The target is a NIPSNAP domain-containing protein from Pseudomonadota.

Target sequence: MIVEMRTYSLTPGSVSKWLRLYEEKGFPVHKEILGNLIGYFHTEIGDVNEVIHMWGYESFEDRQQRRAQLAKHADWQAFLADALPILQTQQIKILSCATFSPIR

Starting nanobody, numbered sequentially along the chain: QVQLVESGGGSVQAGGSLRLSCAASGQLIDSLNLGWFRQAPGKEREGVAALITLGLITYYADSVKGRFTVSLDNAKNTVYLQMNSLKPEDTALYYCAASLRRVKEPLKPSEYDYWGQGTQVTVSA

Predicted structure:
């Protein structure tokens, strides 16, 4: 399993708005198509205008196929139209699991 | 650090086609907002096409709509510009550009922080 970690910096004061919008409009289609949500977080102390979320995939090919399917989905496109104005930056890391990790 | 290397330029007759490639390193291609720009001698650099990878949203200059197409190859960490029905006025040095920041005006050079060295495209009449 590979893990994608996505860190989004949002406009100041927008984390609650992002989470409500995501839960209502984005999460159902996102979860259905990607399938393996490891966790979805927001920063409590530090850079407080951030969300961090992690997804598991079987391979790079699995990730490519699922993300291509997501991009075509009308509900996902509708979510992004509302969400992209709130998003300031994104940072993405693809992680390999250590053999001792409880998530592997 | 993002490094970008363009390739695929060359000479072609009007009506021909070329595919430009831009290989990225230091970041995954689908984590970047991407732009293709061109600069003819004596002219300012202008936006040709762009790709906002979250959502795969594409933008094209009016002068290239219907002729040029941007696409990704995640396995090769590469963005492409397919250029069809080329015209002499498409002759320019073509640049790939990238940003980790939100891009508000995708065809403006000021939106992009990382640039390649460019690849020459020459279209003869």
């Amino acid at each position: 399993m590979i893990v994608e970690m996505r860190t989004y910096s949002l406009t100041p004061g927008s984390v609650s708005k992002w989470l409500r919008l995501y839960e209502e409009k984005g999460f159902p289609v996102h979860k259905e198509i990607l399938g393996n949500l490891i966790g979805y977080f927001h920063t409590e102390i530090g850079d407080v205008n951030e969300v961090i979320h992690m997804w598991g995939y079987e391979s790079f090919e699995d990730r490519q196929q699922r993300r291509a399917q997501l991009a075509k989905h009308a509900d996902w496109q509708a979510f992004l139209a509302d969400a992209l104005p709130i998003l300031q930056t994104q940072q993405i890391k693809i992680l390999s699991c250590a053999t001792f990790s409880p998530i592997r | 650090q993002v490094q970008l290397v363009e390739s695929g330029g060359g000479s072609v007759q009007a009506g021909g086609s070329l595919r430009l490639s831009c290989a990225a390193s230091g970041q995954l291609i689908d984590s970047l907002n991407l732009g293709w720009f061109r600069q003819a001698p004596g002219k300012e650099r202008e936006g040709v096409a762009a790709l906002i990878t979250l959502g795969l949203i594409t933008y094209y200059a009016d002068s290239v709509k219907g002729r040029f197409t941007v696409s990704l190859d995640n396995a090769k960490n590469t963005v492409y510009l397919q250029m069809n029905s080329l015209k002499p006025e498409d002759t320019a040095l073509y640049y790939c550009a990238a940003s980790l920041r939100r891009v508000k005006e995708p065809l403006k050079p000021s939106e992009y922080d990382y640039w390649g060295q460019g690849t020459q495209v020459t279209v003869s009449a």

All structures and binding outcomes below are computational estimates, and none has been measured.

## Step 1: D30N+L54I

With D30N in CDR1 and L54I in CDR2, predicted affinity is lower than for the starting design. The first mutation removes a negative charge and the second moves a hydrophobic branch closer to the backbone. Neither design can be placed reliably on the target, so contacts cannot explain the difference. The start remains the reference.

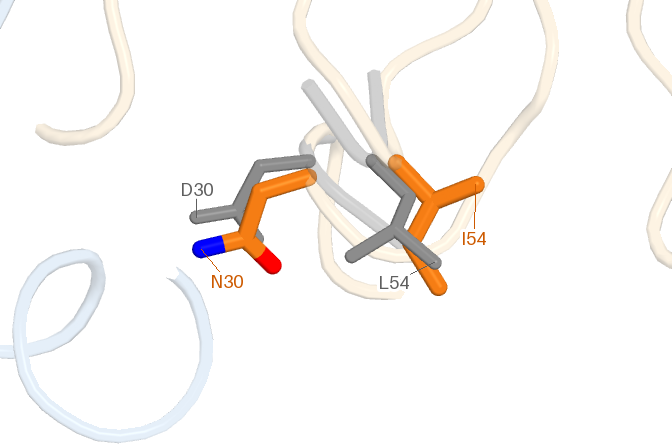
D30N+L54I, with the old binder laid onto the new pose, old side chains in gray and new ones in orange; target residues, blue in these close-ups, are too distant to draw here. The close-ups each come from a single predicted structure, whose polar contacts are dashed; the text goes by what most predictions agree on, which may be fewer bonds.

## Step 2: S31H

S31H, in CDR1, gives a predicted loss and is dropped. A small hydroxyl side chain becomes a larger imidazole ring, but the binding geometry is uncertain both before and after.

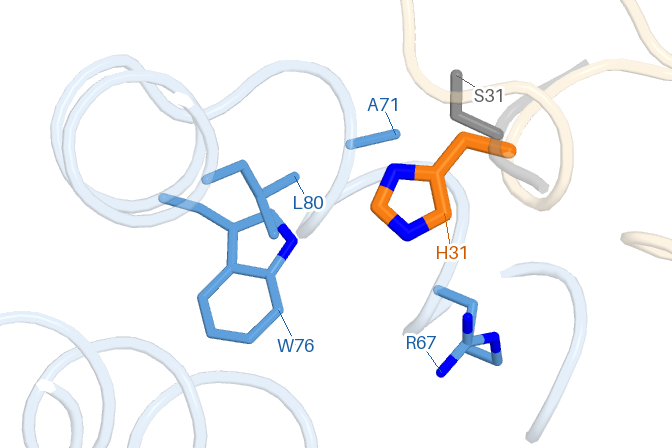
S31H and target R67, A71, W76 and L80, with the old binder laid onto the new pose.

## Step 3: I57Y

The CDR2 variant I57Y is a poorer predicted binder than the start. Exchanging an aliphatic side chain for a phenol still yields no dependable model of the complex, and the reference is unchanged.

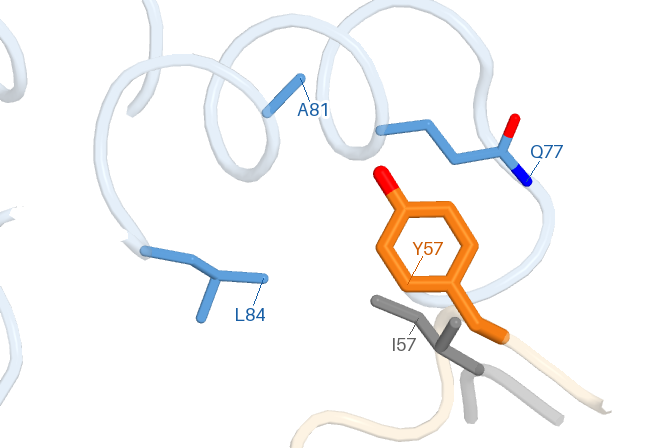
I57Y with target Q77, A81 and L84.

## Step 4: L54I+I57L

L54I+I57L is predicted to bind more tightly and becomes the reference. Both CDR2 mutations preserve size and hydrophobicity while changing branching, and the nanobody now has a defined pose. Its I54 rests against target Y8, L80 and L84, while L57 just reaches L84. This largely nonpolar patch plausibly suits isoleucine, although L54I also featured in the loss at step 1 and neither mutation can be credited alone.

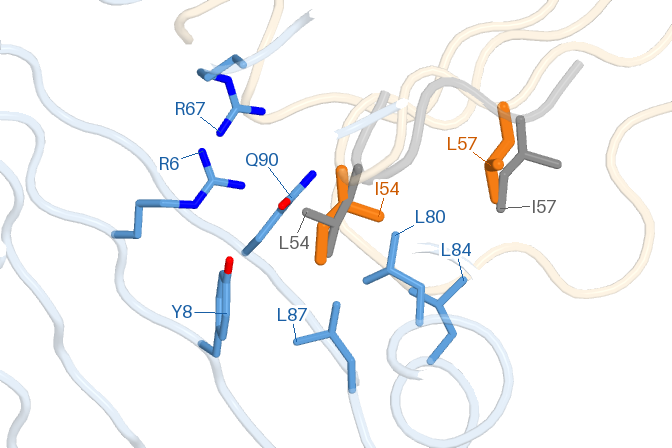
L54I+I57L with target residues including Y8, L80, L84 and L87.

## Step 5: D30N+G55A

D30N+G55A produces a large predicted loss and is discarded. In the reference, binder D30 forms a salt bridge with target R63, and G55 in CDR2 grazes target A71 and L80. The variant has no reliable pose. Removing the charge or restricting the flexible glycine could unsettle this arrangement, but the pair does not separate these effects.

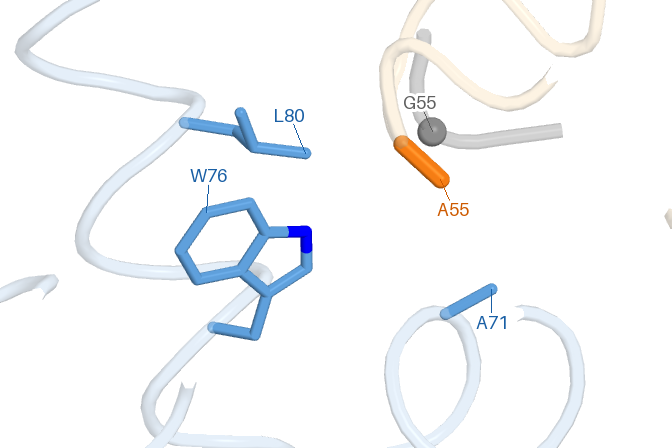
G55A with target A71, W76 and L80.

## Step 6: D30N+S31I

The modelled interaction gets stronger with D30N+S31I, and both mutations are kept. Binder position 30 gives up the salt bridge to target R63; as asparagine, it lies against Q91 and hydrogen-bonds to the backbone of I92. Position 31, whose serine previously bonded to that backbone, now uses its own main chain to bond to target Q90.

Nearby, binder L28 leaves target I92, I29 settles against I92 and I94, and L32 meets L87. CDR1 appears to have shifted along the target strand, gaining hydrophobic contact that may outweigh the lost salt bridge.

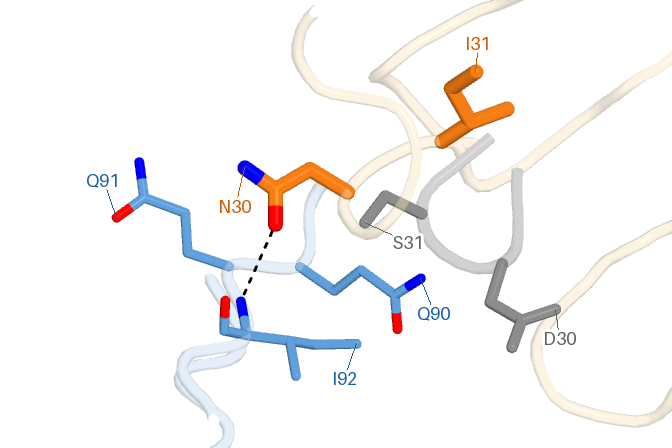
D30N+S31I and target Q90, Q91 and I92, with the old binder laid onto the new pose.

## Step 7: I54N+R101Q

Predicted affinity is much lower for I54N+R101Q, so the reference stands. Before the change, binder I54 lightly touches target R6, Y8, R67, L80, L87 and Q90, and R101 in CDR3 lies against T89. Afterwards, the complex cannot be modelled with confidence. A polar amide may be ill suited to the aromatic and leucine side chains around position 54, though shortening and neutralizing R101 could also matter.

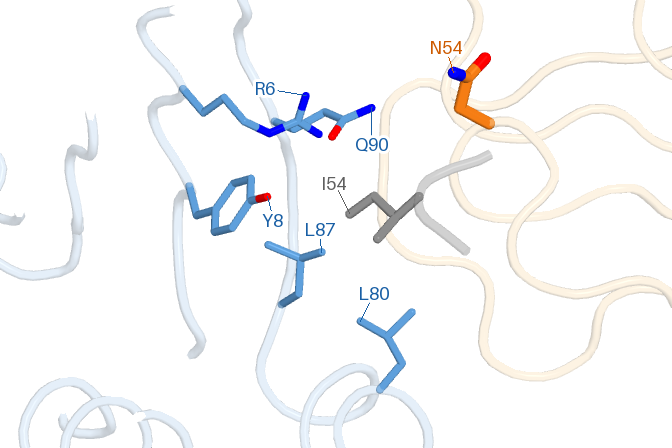
I54N and target R6, Y8, L80, L87 and Q90, with the variant laid onto the earlier design's pose.

## Step 8: G55P+L56Y

G55P+L56Y is predicted to bind far more weakly and is not retained. The reference has binder G55 at the margins of target A71 and L80, with L56 against A71, whereas the variant lacks a trustworthy pose. Proline constrains the backbone and removes its amide hydrogen, and tyrosine adds bulk. Either could disturb the fit of CDR2 against the helical surface.

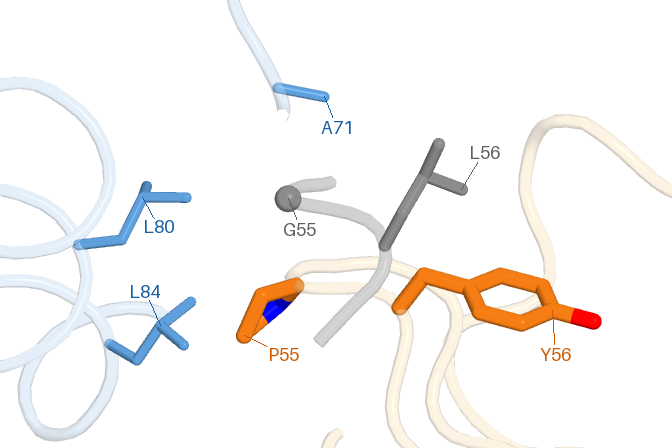
G55P+L56Y with target A71, L80 and L84.

## Step 9: L28A

L28A gives a predicted gain and enters the reference. This CDR1 position lost its contact with target I92 in step 6, and neither leucine nor alanine now touches the target consistently. The contacts therefore do not explain the gain.

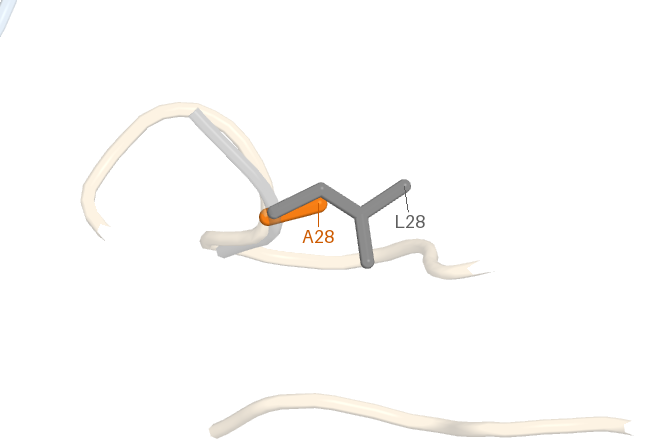
L28A, with no target residue close enough to draw.

## Step 10: G55A+E105D

G55A+E105D is a better predicted binder and becomes the reference. Where binder G55 only skimmed target A71, W76 and L80, A55 nestles against Q77 and L80 and forms a hydrogen bond from its backbone to Q77. Binder I54 gains packing and a main-chain hydrogen bond with target W76, and L57 now meets Q77.

Position 105 in CDR3 has no consistent target contact with either acid. The added methyl at 55 is thus the likelier cause, although it is not isolated. G55A accompanied a large loss in step 5, so its effect may depend on the surrounding sequence.

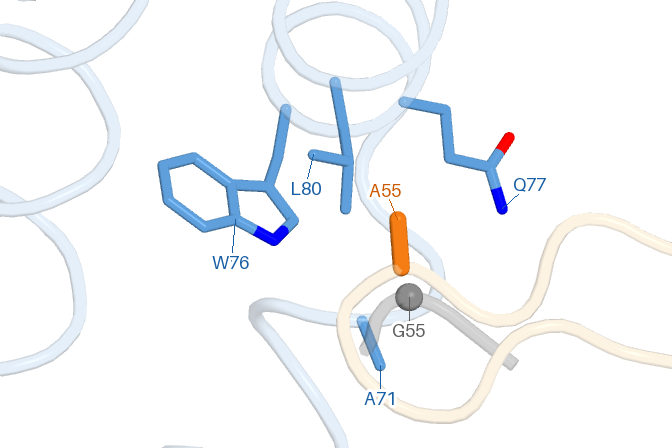
G55A with target A71, W76, Q77 and L80.

## Step 11: L56S

With L56S, the modelled interaction gets weaker, and leucine is retained. Binder L56 covers target A71, whereas serine only brushes A71 and Q77. Binder I54 also loses its hydrogen bond to target W76 and its packing with W76 and Q90. This single mutation suggests that the leucine both supplies nonpolar contact and helps hold the rest of CDR2 in place.

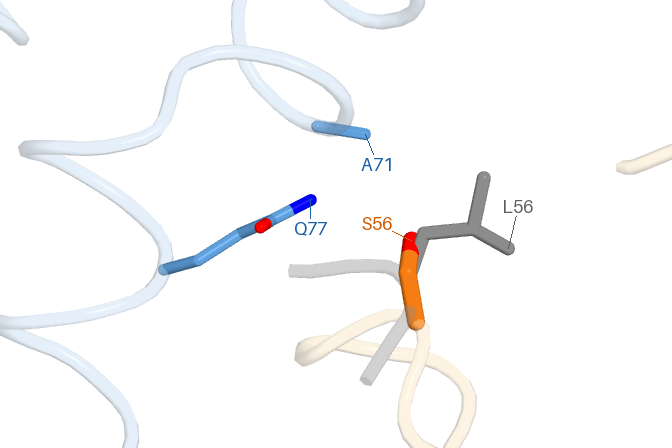
L56S with target A71 and Q77.

## Step 12: N30Q+L32N

A large predicted loss follows N30Q+L32N, which is set aside. In the reference, binder N30 contacts target Q91 and bonds to the I92 backbone, while L32 sits against L87, T89 and Q90. No dependable pose remains in the variant. The longer glutamine may misplace the hydrogen-bonding amide, and asparagine at 32 would offer little hydrophobic surface to target L87.

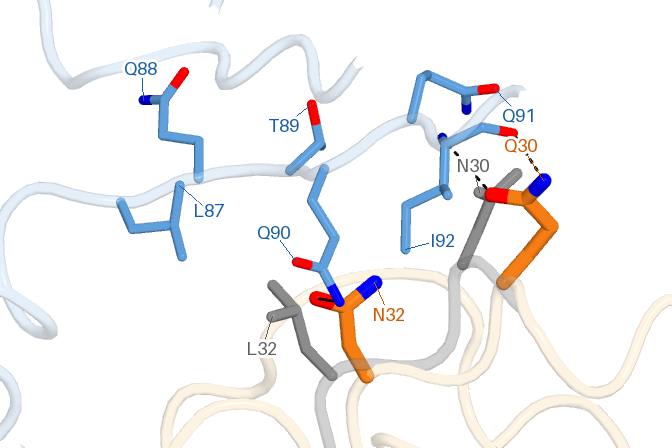
N30Q+L32N with the target stretch from L87 to I92.

## Step 13: N30Y+R102W

N30Y+R102W is a much poorer predicted binder, leaving the reference unchanged. Binder Y30 lies against target Q91 and I92 but lacks the hydrogen bond that asparagine makes to the I92 backbone. In CDR3, R102 bonds to the backbones of target L84, P85 and L87 and packs along these residues and Q88. Tryptophan keeps only the packing with L84 and P85 and a main-chain bond to Q88.

CDR2 loosens too, as binder I54 loses packing with target W76 and Q90, and L57 with A81. The rings apparently cannot replace the polar contacts, though each mutation's share is unknown.

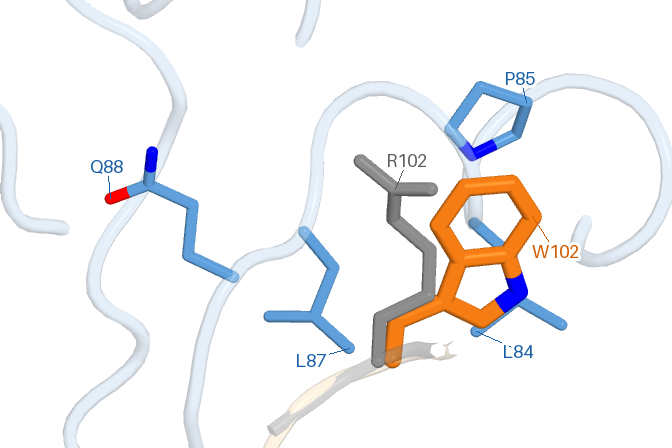
R102W with target L84, P85, L87 and Q88.

## Step 14: T53P+D105G

Predicted affinity is lower with T53P+D105G, and neither mutation is carried forward. Binder T53 in CDR2 has marginal contact with target Q90, which proline lacks, while position 105 has no steady contact in either form. The adjacent I54 loses its hydrogen bond to target W76 and its packing with W76 and L80. Proline may distort the loop, although an indirect effect of glycine in CDR3 is also possible.

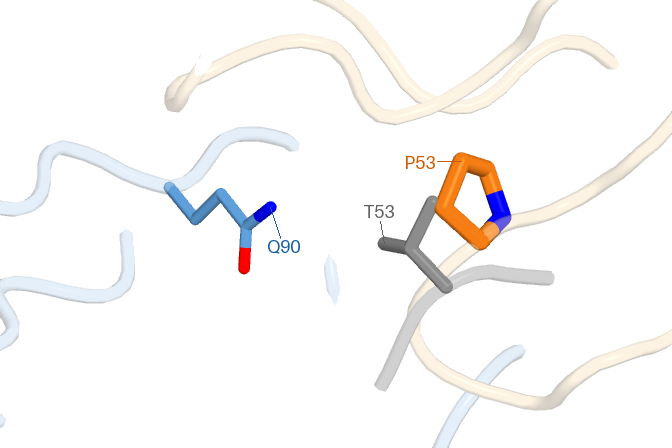
T53P with target Q90.

## Step 15: L32N+L100N

The modelled interaction gets far weaker with L32N+L100N, so both leucines stay. Binder L32 had rested against target L87, T89 and Q90, and L100 in CDR3 had grazed Q88, T89 and Q90. With polar amides at both positions, the pose becomes uncertain. L32N is shared with step 12, which points to a need for hydrophobic contact at 32 without proving it.

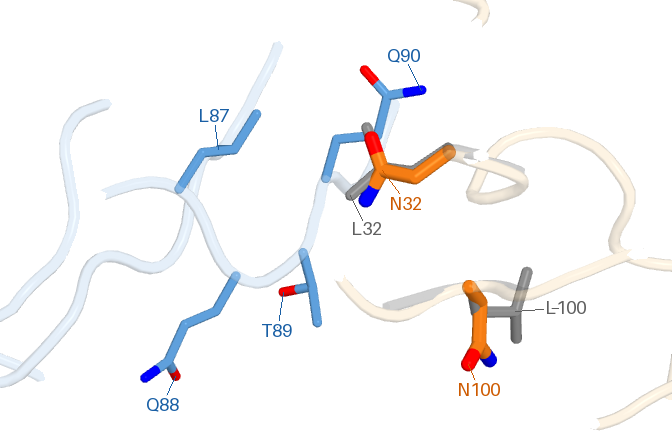
L32N+L100N and target L87, Q88, T89 and Q90, with the variant laid onto the earlier design's pose.

## Step 16: L57V+R102Y

L57V+R102Y is predicted to bind more weakly and is dropped. Binder L57 reaches target Q77 and A81, but the shorter valine makes no lasting contact. Y102, like tryptophan earlier, retains packing with target L84 and P85 and the main-chain bond to Q88, while losing the arginine's bonds to the L84, P85 and L87 backbones. Binder I54 also loses its hold on target W76 and Q90. Arginine probably suits this site because its guanidinium can donate hydrogen bonds to several carbonyls at a helix end.

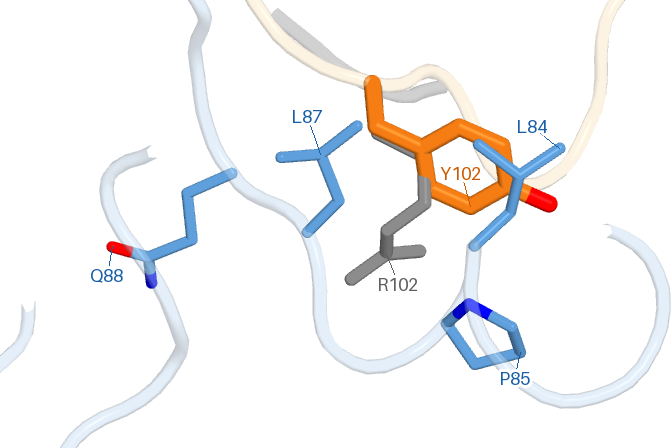
R102Y with target L84, P85, L87 and Q88.

## Step 17: I54Y+L57Q

I54Y+L57Q brings a large predicted loss and is not kept. Binder Y54 still contacts target Y8 and L80 and adds L87, but gives up the isoleucine's contacts with W76 and Q90. Q57 only skims target A81 and L84, where leucine lay against Q77 and A81. Binder A55 loses its packing and hydrogen bond with target Q77, and framework residue A75 parts from target Q64. The larger ring, the polar glutamine or both may displace CDR2.

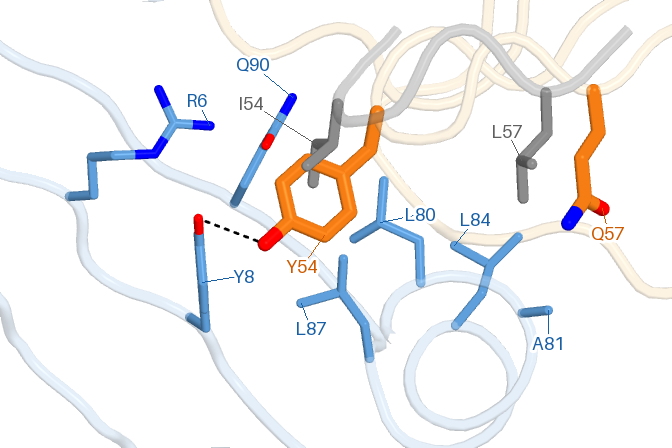
I54Y+L57Q with target residues including Y8, L80, A81, L84 and L87.

## The final design

The best design is the reference from step 10, carrying L28A+D30N+S31I+L54I+G55A+I57L+E105D. Its predicted affinity is far higher than that of the start, and its interface is modelled with confidence.

Final sequence: QVQLVESGGGSVQAGGSLRLSCAASGQAINILNLGWFRQAPGKEREGVAALITIALLTYYADSVKGRFTVSLDNAKNTVYLQMNSLKPEDTALYYCAASLRRVKDPLKPSEYDYWGQGTQVTVSA

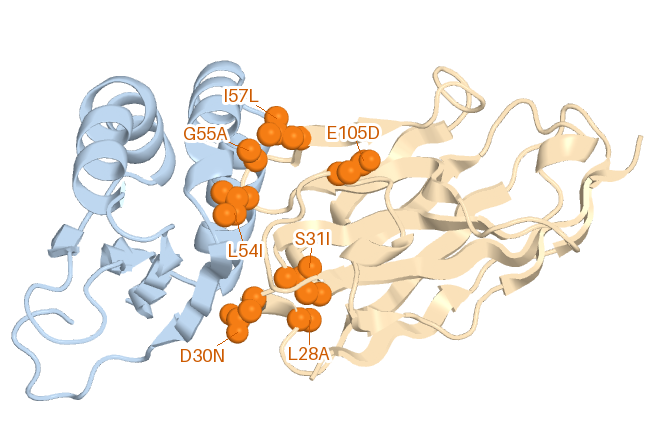
The final complex, with the target in pale blue, the binder in pale orange and side chains that differ from the start as orange spheres.

## What the target wants from a binder

Along the target's Q88–I94 strand, the predictions favor hydrophobic contact combined with hydrogen bonds involving the backbone. Binder I29 covers target I92 and I94, the short amide of N30 bonds to the I92 backbone, the main chain of I31 bonds to Q90, and L32 lies against L87, T89 and Q90.

On the helical surface, they favor aliphatic side chains in CDR2. Binder I54 fits among target Y8, W76, L80 and Q90, and the small A55 sits against Q77 and L80, both adding main-chain hydrogen bonds. Binder I52, L56 and L57 cover target L84, A71 and Q77/A81, respectively. In CDR3, arginine is preferred at 102 for the target backbone at L84, P85 and L87, with R101 alongside target T89. Binder position 28 needs no large side chain.

The predictions disfavor serine at binder position 56. On the less certain evidence of paired mutations, they also disfavor polar replacements at 32, 54 and 57, a shorter side chain at 57, larger residues at 30, aromatic rings at 54, 56 and 102, and proline at 53 or 55.